Student: The target is the polymerase beta nucleotidyltransferase domain-containing protein from a Nitrososphaeria archaeon.

Target sequence: MIEESRRKTKILSVHEKREIIKLLKEAFNNIDEVSLAIIHGGFIECRVFRDIDIALYLSCVPLREDVLEEVREALEKKLDIAIDIQILNYAPPRFIVKALKNGLIIVEKVPGFRGILFIHALEELNRLKRPRNIKLI

Starting binder: SDEYEQMFRINKRRIRRLLKYIKELKKNKDDDDDDDEDILAFLIELLAEQLAILAELERQIERERRRRRRRR

Predicted complex (target, then binder):
Amino acid sequence: MIEESRRKTKILSVHEKREIIKLLKEAFNNIDEVSLAIIHGGFIECRVFRDIDIALYLSCVPLREDVLEEVREALEKKLDIAIDIQILNYAPPRFIVKALKNGLIIVEKVPGFRGILFIHALEELNRLKRPRNIKLI
Amino acid sequence: SDEYEQMFRINKRRIRRLLKYIKELKKNKDDDDDDDEDILAFLIELLAEQLAILAELERQIERERRRRRRRR
Repeated sequence: MIEESRRKTKILSVHEKREIIKLLKEAFNNIDEVSLAIIHGGFIECRVFRDIDIALYLSCVPLREDVLEEVREALEKKLDIAIDIQILNYAPPRFIVKALKNGLIIVEKVPGFRGILFIHALEELNRLKRPRNIKLI
Repeated sequence: SDEYEQMFRINKRRIRRLLKYIKELKKNKDDDDDDDEDILAFLIELLAEQLAILAELERQIERERRRRRRRR
């Protein structure tokens, strides 16, 4: 019931989206394990959307699931918008390339890391020859 | 200090790697592949970011050298 209303079609002004982005940036920046956070999908790309997609890169895996679930639930309650979280550490390279290319970076705690992640994902996707045993972090 | 110098070397390697992949993409670019144009534009954006980081590191290293000279 409440989850269904949070996924209803939405249209927000630029100002409303900006305020939501500011809140999301603060929330994920305050989680020590989050080294990179990207808003992607319909919220960024379209005027009409139903949810907010957030891709995270974590400094250590596995993350305690309760930490992310607590933040997700609190944000959903505050915004009345469904929040979907994807973990880039386990994501296919095609997803990583698209999220970085088309998304909005709201947290990047290691300067320039998004570039290293993008090149590595692109190499795995078959654009360039892939070096073996690459460490990302 | 030594931390800024190490970060500078790391960032120079990142810039070299970005330049290599930009060159390879331009060499192998298919004029009909719009994904190649989008990827190239994004790589150039990443290069600009890394150059800005390198410039800031250079400023930090120079400030540290000036501080050391004044103390001597």

Tutor: All structures and binding outcomes here come from computation, not from measurement.

Student: Is L18F predicted to make this binder stickier to the target?

Tutor: Yes, much stickier. With Leu18 in its first helix, the binder has no reliable modelled placement. Phe18 settles against the target's Gly115 and Ile119. Glycine has no side chain, so it probably leaves room that the larger ring fills. This candidate becomes the incumbent.

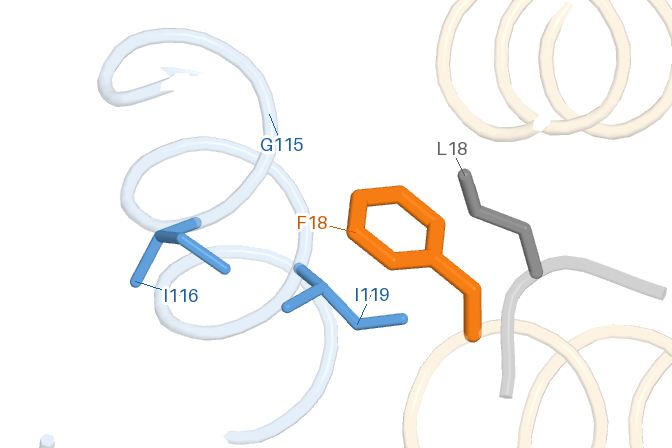
L18F beside target Gly115, Ile116 and Ile119, with the old side chain gray, the new one orange and target residues blue. The close-ups each come from a single predicted structure, whose polar contacts are dashed; the text goes by what most predictions agree on, which may be fewer bonds.

Student: Is the L46N candidate a stronger or weaker predicted binder than the incumbent?

Tutor: Far weaker. Leu46, in the second helix, rests against the target's Arg114, Gly115 and Phe118. With asparagine, the binding arrangement becomes uncertain altogether, likely because a polar amide suits this greasy spot poorly. Leu46 stays.

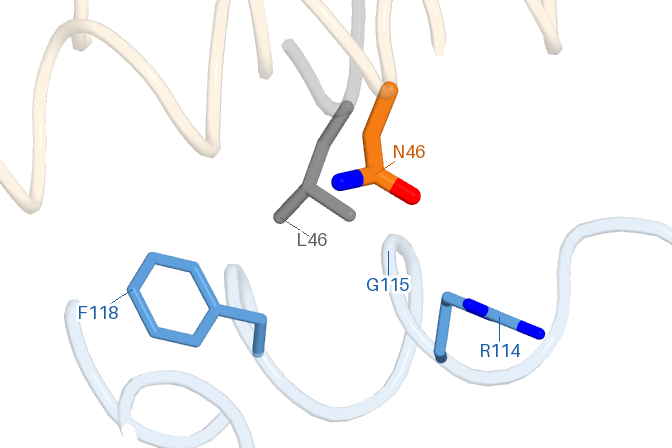
L46N with target Arg114, Gly115 and Phe118.

Student: How should E49K rank against the incumbent in predicted binding?

Tutor: Below it. Glu49, in the second helix, forms a salt bridge with the target's Arg114, despite lying near the target's negative Glu108. Lysine puts a positive charge beside that arginine, and the binder's Glu45 loses its own bridge to it. Those bridges apparently outweigh the repulsion from Glu108, and Glu49 remains.

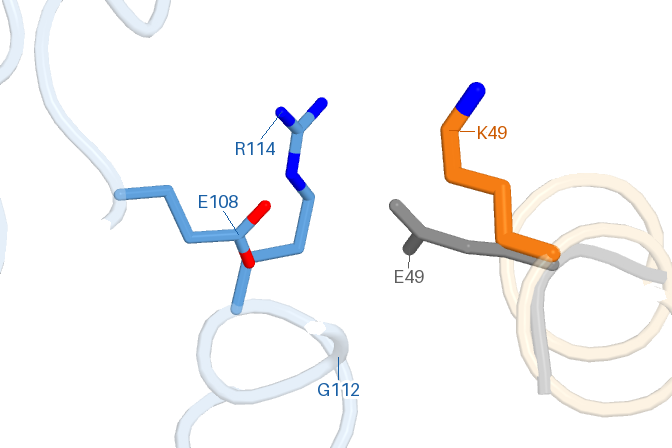
E49K with target Glu108, Gly112 and Arg114.

Student: Does R14Y reduce the binder's modelled hold on the target?

Tutor: No, the predicted hold becomes much firmer. Arg14, in the first helix, lies against the target's Ile116. Tyrosine also reaches its Ile119 and His120, hydrogen bonding to the histidine. A ring with a polar tip seems well suited to this mixed surface. Binder Arg17 loses contact with target Ile119, and binder Ile39 with target Phe118, yet L18F+R14Y is the new incumbent.

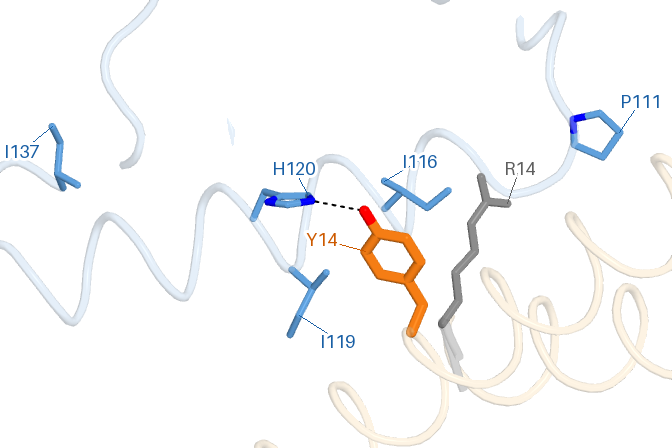
R14Y with target Ile116, Ile119 and His120.

Student: Tell me whether D36E affects predicted binding.

Tutor: It doesn't appear to. Neither acid makes lasting contact with the target from this second-helix position, so the incumbent keeps Asp36.

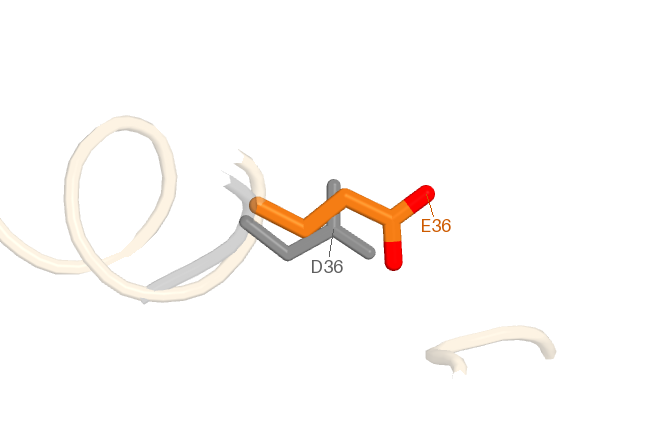
D36E, with no target residue near enough to draw.

Student: Claim: L43S and the incumbent are predicted to bind about equally. True or false?

Tutor: False; the candidate is expected to bind worse. Leu43, in the second helix, nestles against the target's Phe118 and Leu122, which small, polar serine only grazes. Binder Tyr21 gains contact with target Asn126, but that seems not to repay the lost hydrophobic packing. Leu43 stays.

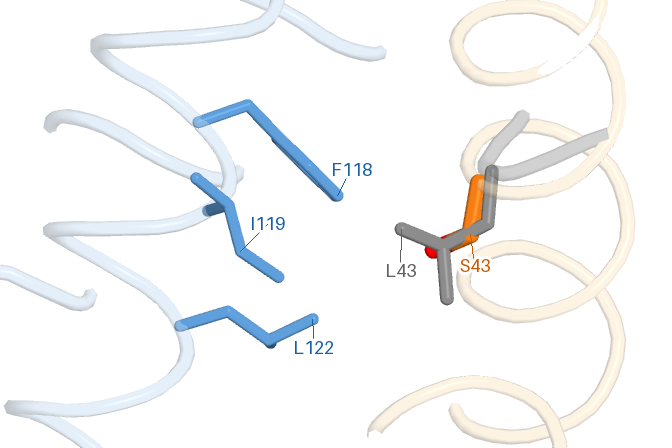
L43S with target Phe118, Ile119 and Leu122.

Student: Does D38E make the binder stickier in the predictions?

Tutor: No, about equally sticky. Asp38, in the second helix, just brushes the target's Lys101, while the longer glutamate forms a salt bridge with it. Perhaps competition from water leaves that pairing worth little. The mutation is not kept.

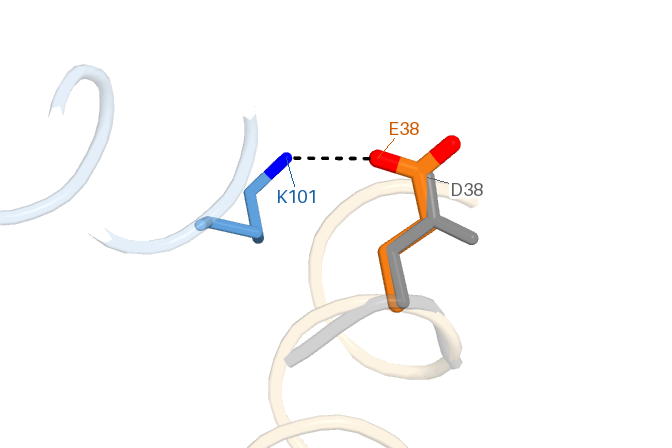
D38E with target Lys101.

Student: Is E24I expected to bind more strongly or more weakly?

Tutor: Neither, about on par with the incumbent. This first-helix position has no consistent target contact with either side chain. Binder Ile39 regains contact with target Phe118, to no evident benefit, and Glu24 remains.

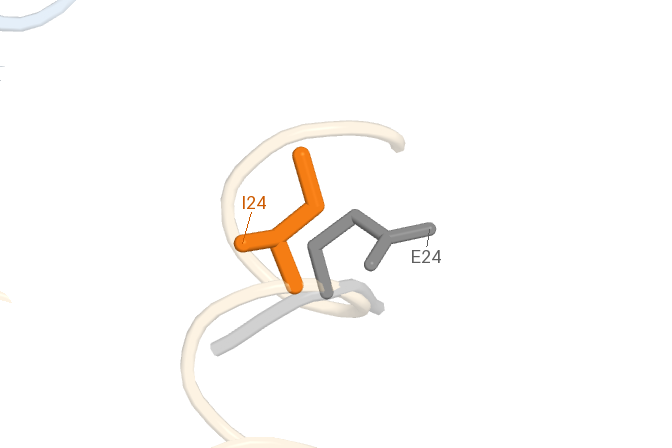
E24I, with no target residue within drawing range.

Student: Where do the predictions rank K20R?

Tutor: Level with the incumbent. The swap preserves a positive charge on the first helix, and neither residue engages the target steadily. Lys20 stays.

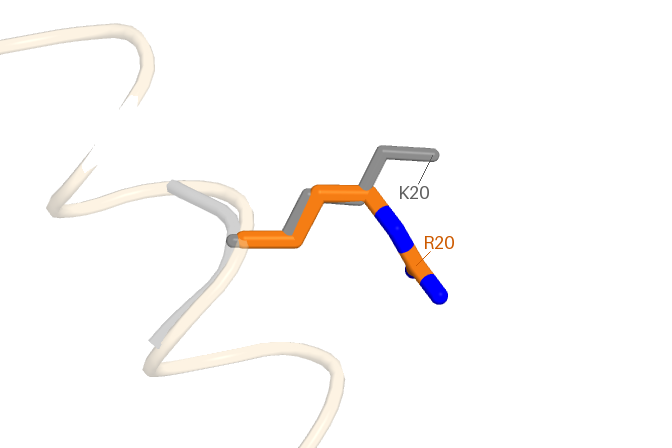
K20R, with no target residue close enough to show.

Student: Does Y4A loosen the predicted hold?

Tutor: No, it is essentially unaffected. Tyr4, near the start of the first helix, has no stable target contact, nor does alanine, so removing the ring presumably costs the interface nothing. The incumbent stands.

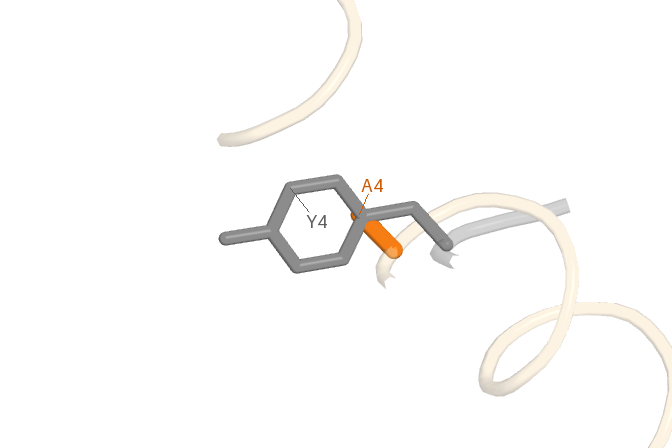
Y4A, with no target residue near enough to appear.

Student: Tell me whether R17Q changes modelled binding.

Tutor: It seems to: predicted binding weakens. Arg17, in the first helix, makes a salt bridge with the target's Glu123. Glutamine offers a hydrogen bond to the same residue, and binder Ile39 picks up target Phe118, but the charge attraction is gone. That charge probably matters, and Arg17 is retained.

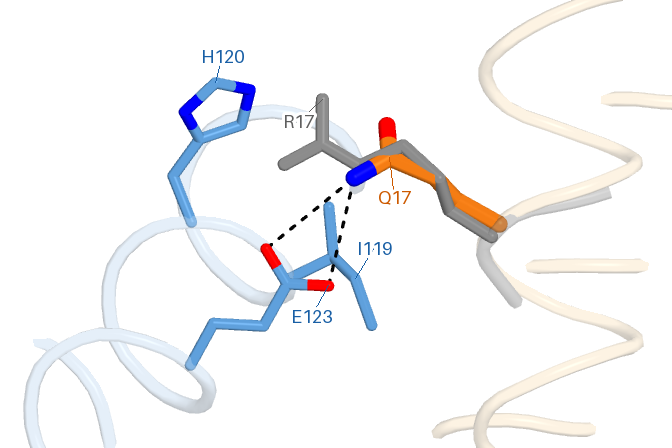
R17Q with target Ile119, His120 and Glu123.

Student: Claim: F42D matches the incumbent in predicted binding. True or false?

Tutor: False; it is predicted to bind far worse. Phe42, in the second helix, covers the target's Leu100, Lys101 and Phe118. Aspartate still meets Phe118 and gains a salt bridge to Lys101, but loses Leu100, while binder Glu45 loses its bridge to target Arg114. A short, charged group is likely costly on this largely nonpolar patch. Phe42 stays.

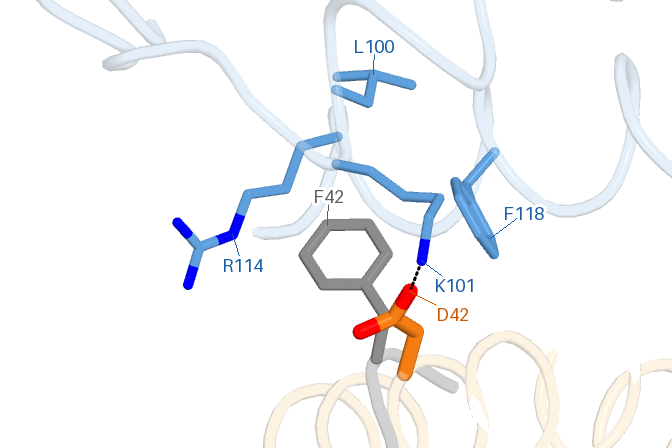
F42D with target Leu100, Lys101, Arg114 and Phe118.

Student: Is Q50E expected to make the binder stickier?

Tutor: No, less sticky. Gln50, in the second helix, hydrogen bonds to the backbone of Gly112 in a target loop. Glutamate only skims Gly112, Gly115 and Ile116. Glutamine's amide can donate a hydrogen bond and a charged glutamate cannot, which may explain the drop. Gln50 remains.

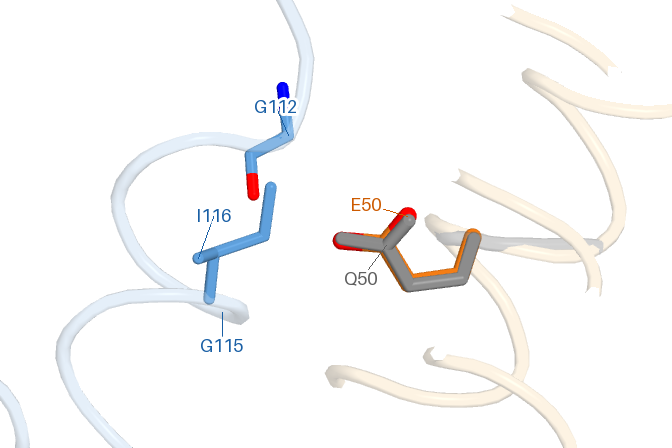
Q50E with target Gly112, Gly115 and Ile116.

Student: Is F42M a stronger or weaker binder in the predictions?

Tutor: Neither, about even. Methionine gives up phenylalanine's contact with the target's Lys101 but keeps Leu100 and Phe118. Taken with the aspartate result, this suggests the position needs hydrophobic bulk, not necessarily a ring. The incumbent keeps Phe42.

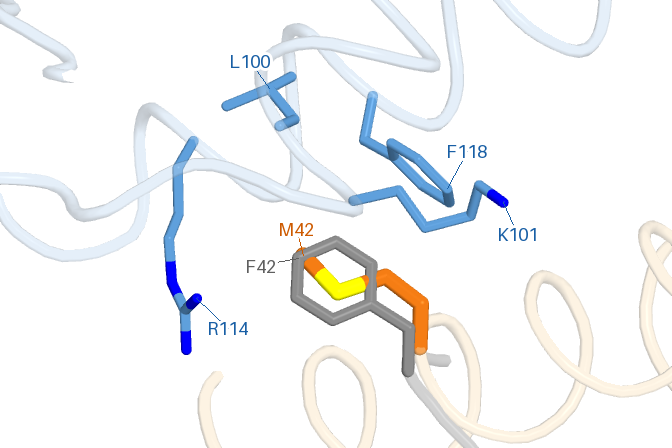
F42M with target Leu100, Lys101, Arg114 and Phe118.

Student: How should E49W be ranked for predicted binding?

Tutor: Below the incumbent. Tryptophan leans on the target's Arg114, but the salt bridges from binder Glu49 and Glu45 both vanish. Binder Met7 and Gln50 gain packing with target Pro111 and Gly112 respectively, and binder Tyr21 hydrogen bonds to target Asn126, without making up the loss. As with lysine, the missing negative charge is the likely cause, so Glu49 stays.

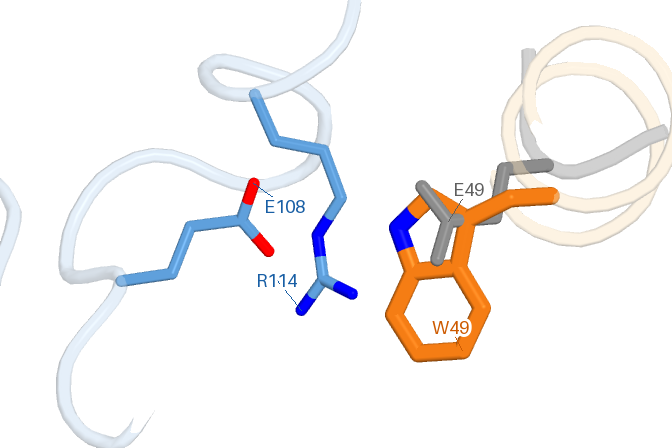
E49W with target Glu108 and Arg114.

Student: Does I53V reduce the expected hold?

Tutor: No, the predicted hold is much the same. Ile53, in the second helix, sits against the target's Pro111, and valine, one carbon smaller, does too. Either branched side chain seems sufficient, and Ile53 is kept.

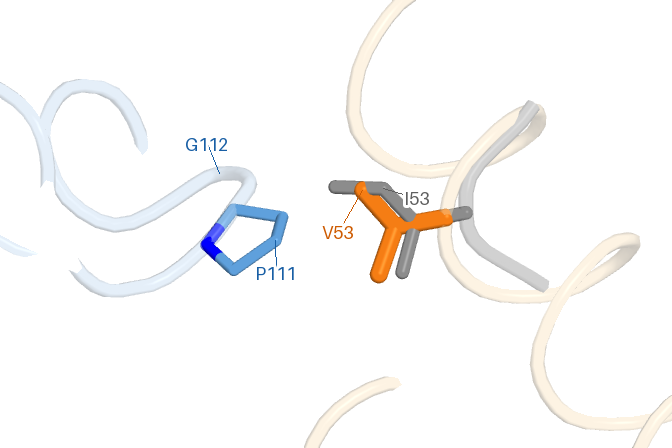
I53V with target Pro111 and Gly112.

Student: Tell me whether Y21F affects computed binding.

Tutor: It doesn't appear to. Tyr21, in the first helix, lies across the target's Ile119, Leu122 and Glu123. Phenylalanine keeps these contacts and adds Asn126, so the hydroxyl looks dispensable. The incumbent is unchanged.

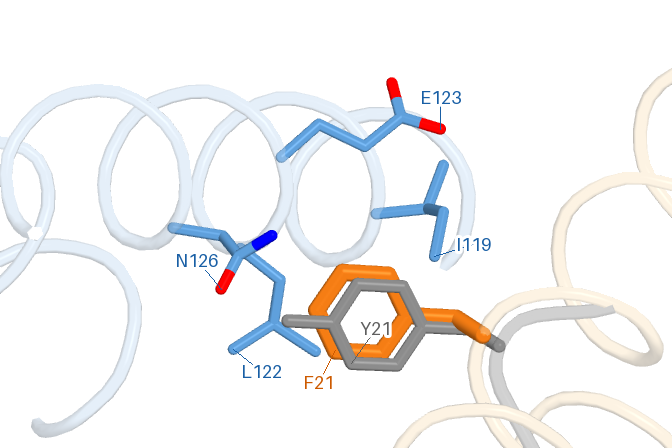
Y21F with target Ile119, Leu122, Glu123 and Asn126.

Student: Which design is best overall?

Tutor: L18F+R14Y, which is predicted to bind far better than the starting design and has a confidently modelled interface.

Final binder: SDEYEQMFRINKRYIRRFLKYIKELKKNKDDDDDDDEDILAFLIELLAEQLAILAELERQIERERRRRRRRR

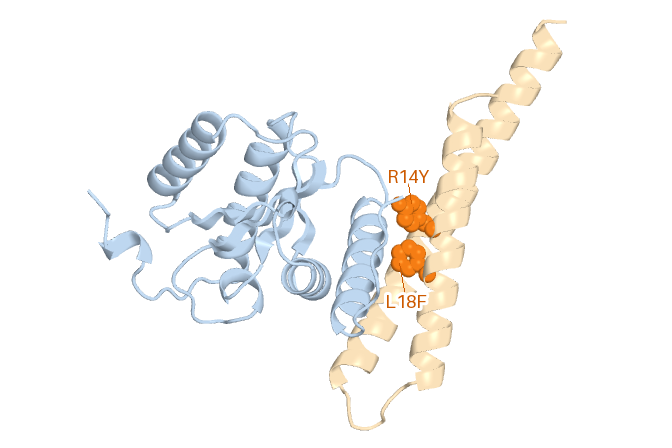
The whole final complex, with the target pale blue, the binder pale orange and side chains that differ from the start as orange spheres.

Student: What does this target want from a binder?

Tutor: The predictions favor hydrophobic cover for the target helix around Gly115, Phe118, Ile119 and Leu122. On the binder, that means phenylalanine at 18, tyrosine at 14 reaching the target's His120, leucines at 43 and 46, and a sizeable nonpolar residue at 42. Either tyrosine or phenylalanine serves at 21, and isoleucine or valine at 53.

Around that core, they favor binder Arg17 facing target Glu123, binder Glu49 facing target Arg114, and binder Gln50 bonding to the target's Gly112 backbone. Binder Glu45 also pairs with Arg114, and binder Ile39 contacts target Lys101 and Leu122, though neither is tested by mutation.

The predictions argue against small polar or charged residues at binder positions 42, 43 and 46, against losing the charge at 17 or 49, and against an acid at 50. The mutations tried at 4, 20, 24, 36 and 38 make little difference, even one that adds a salt bridge.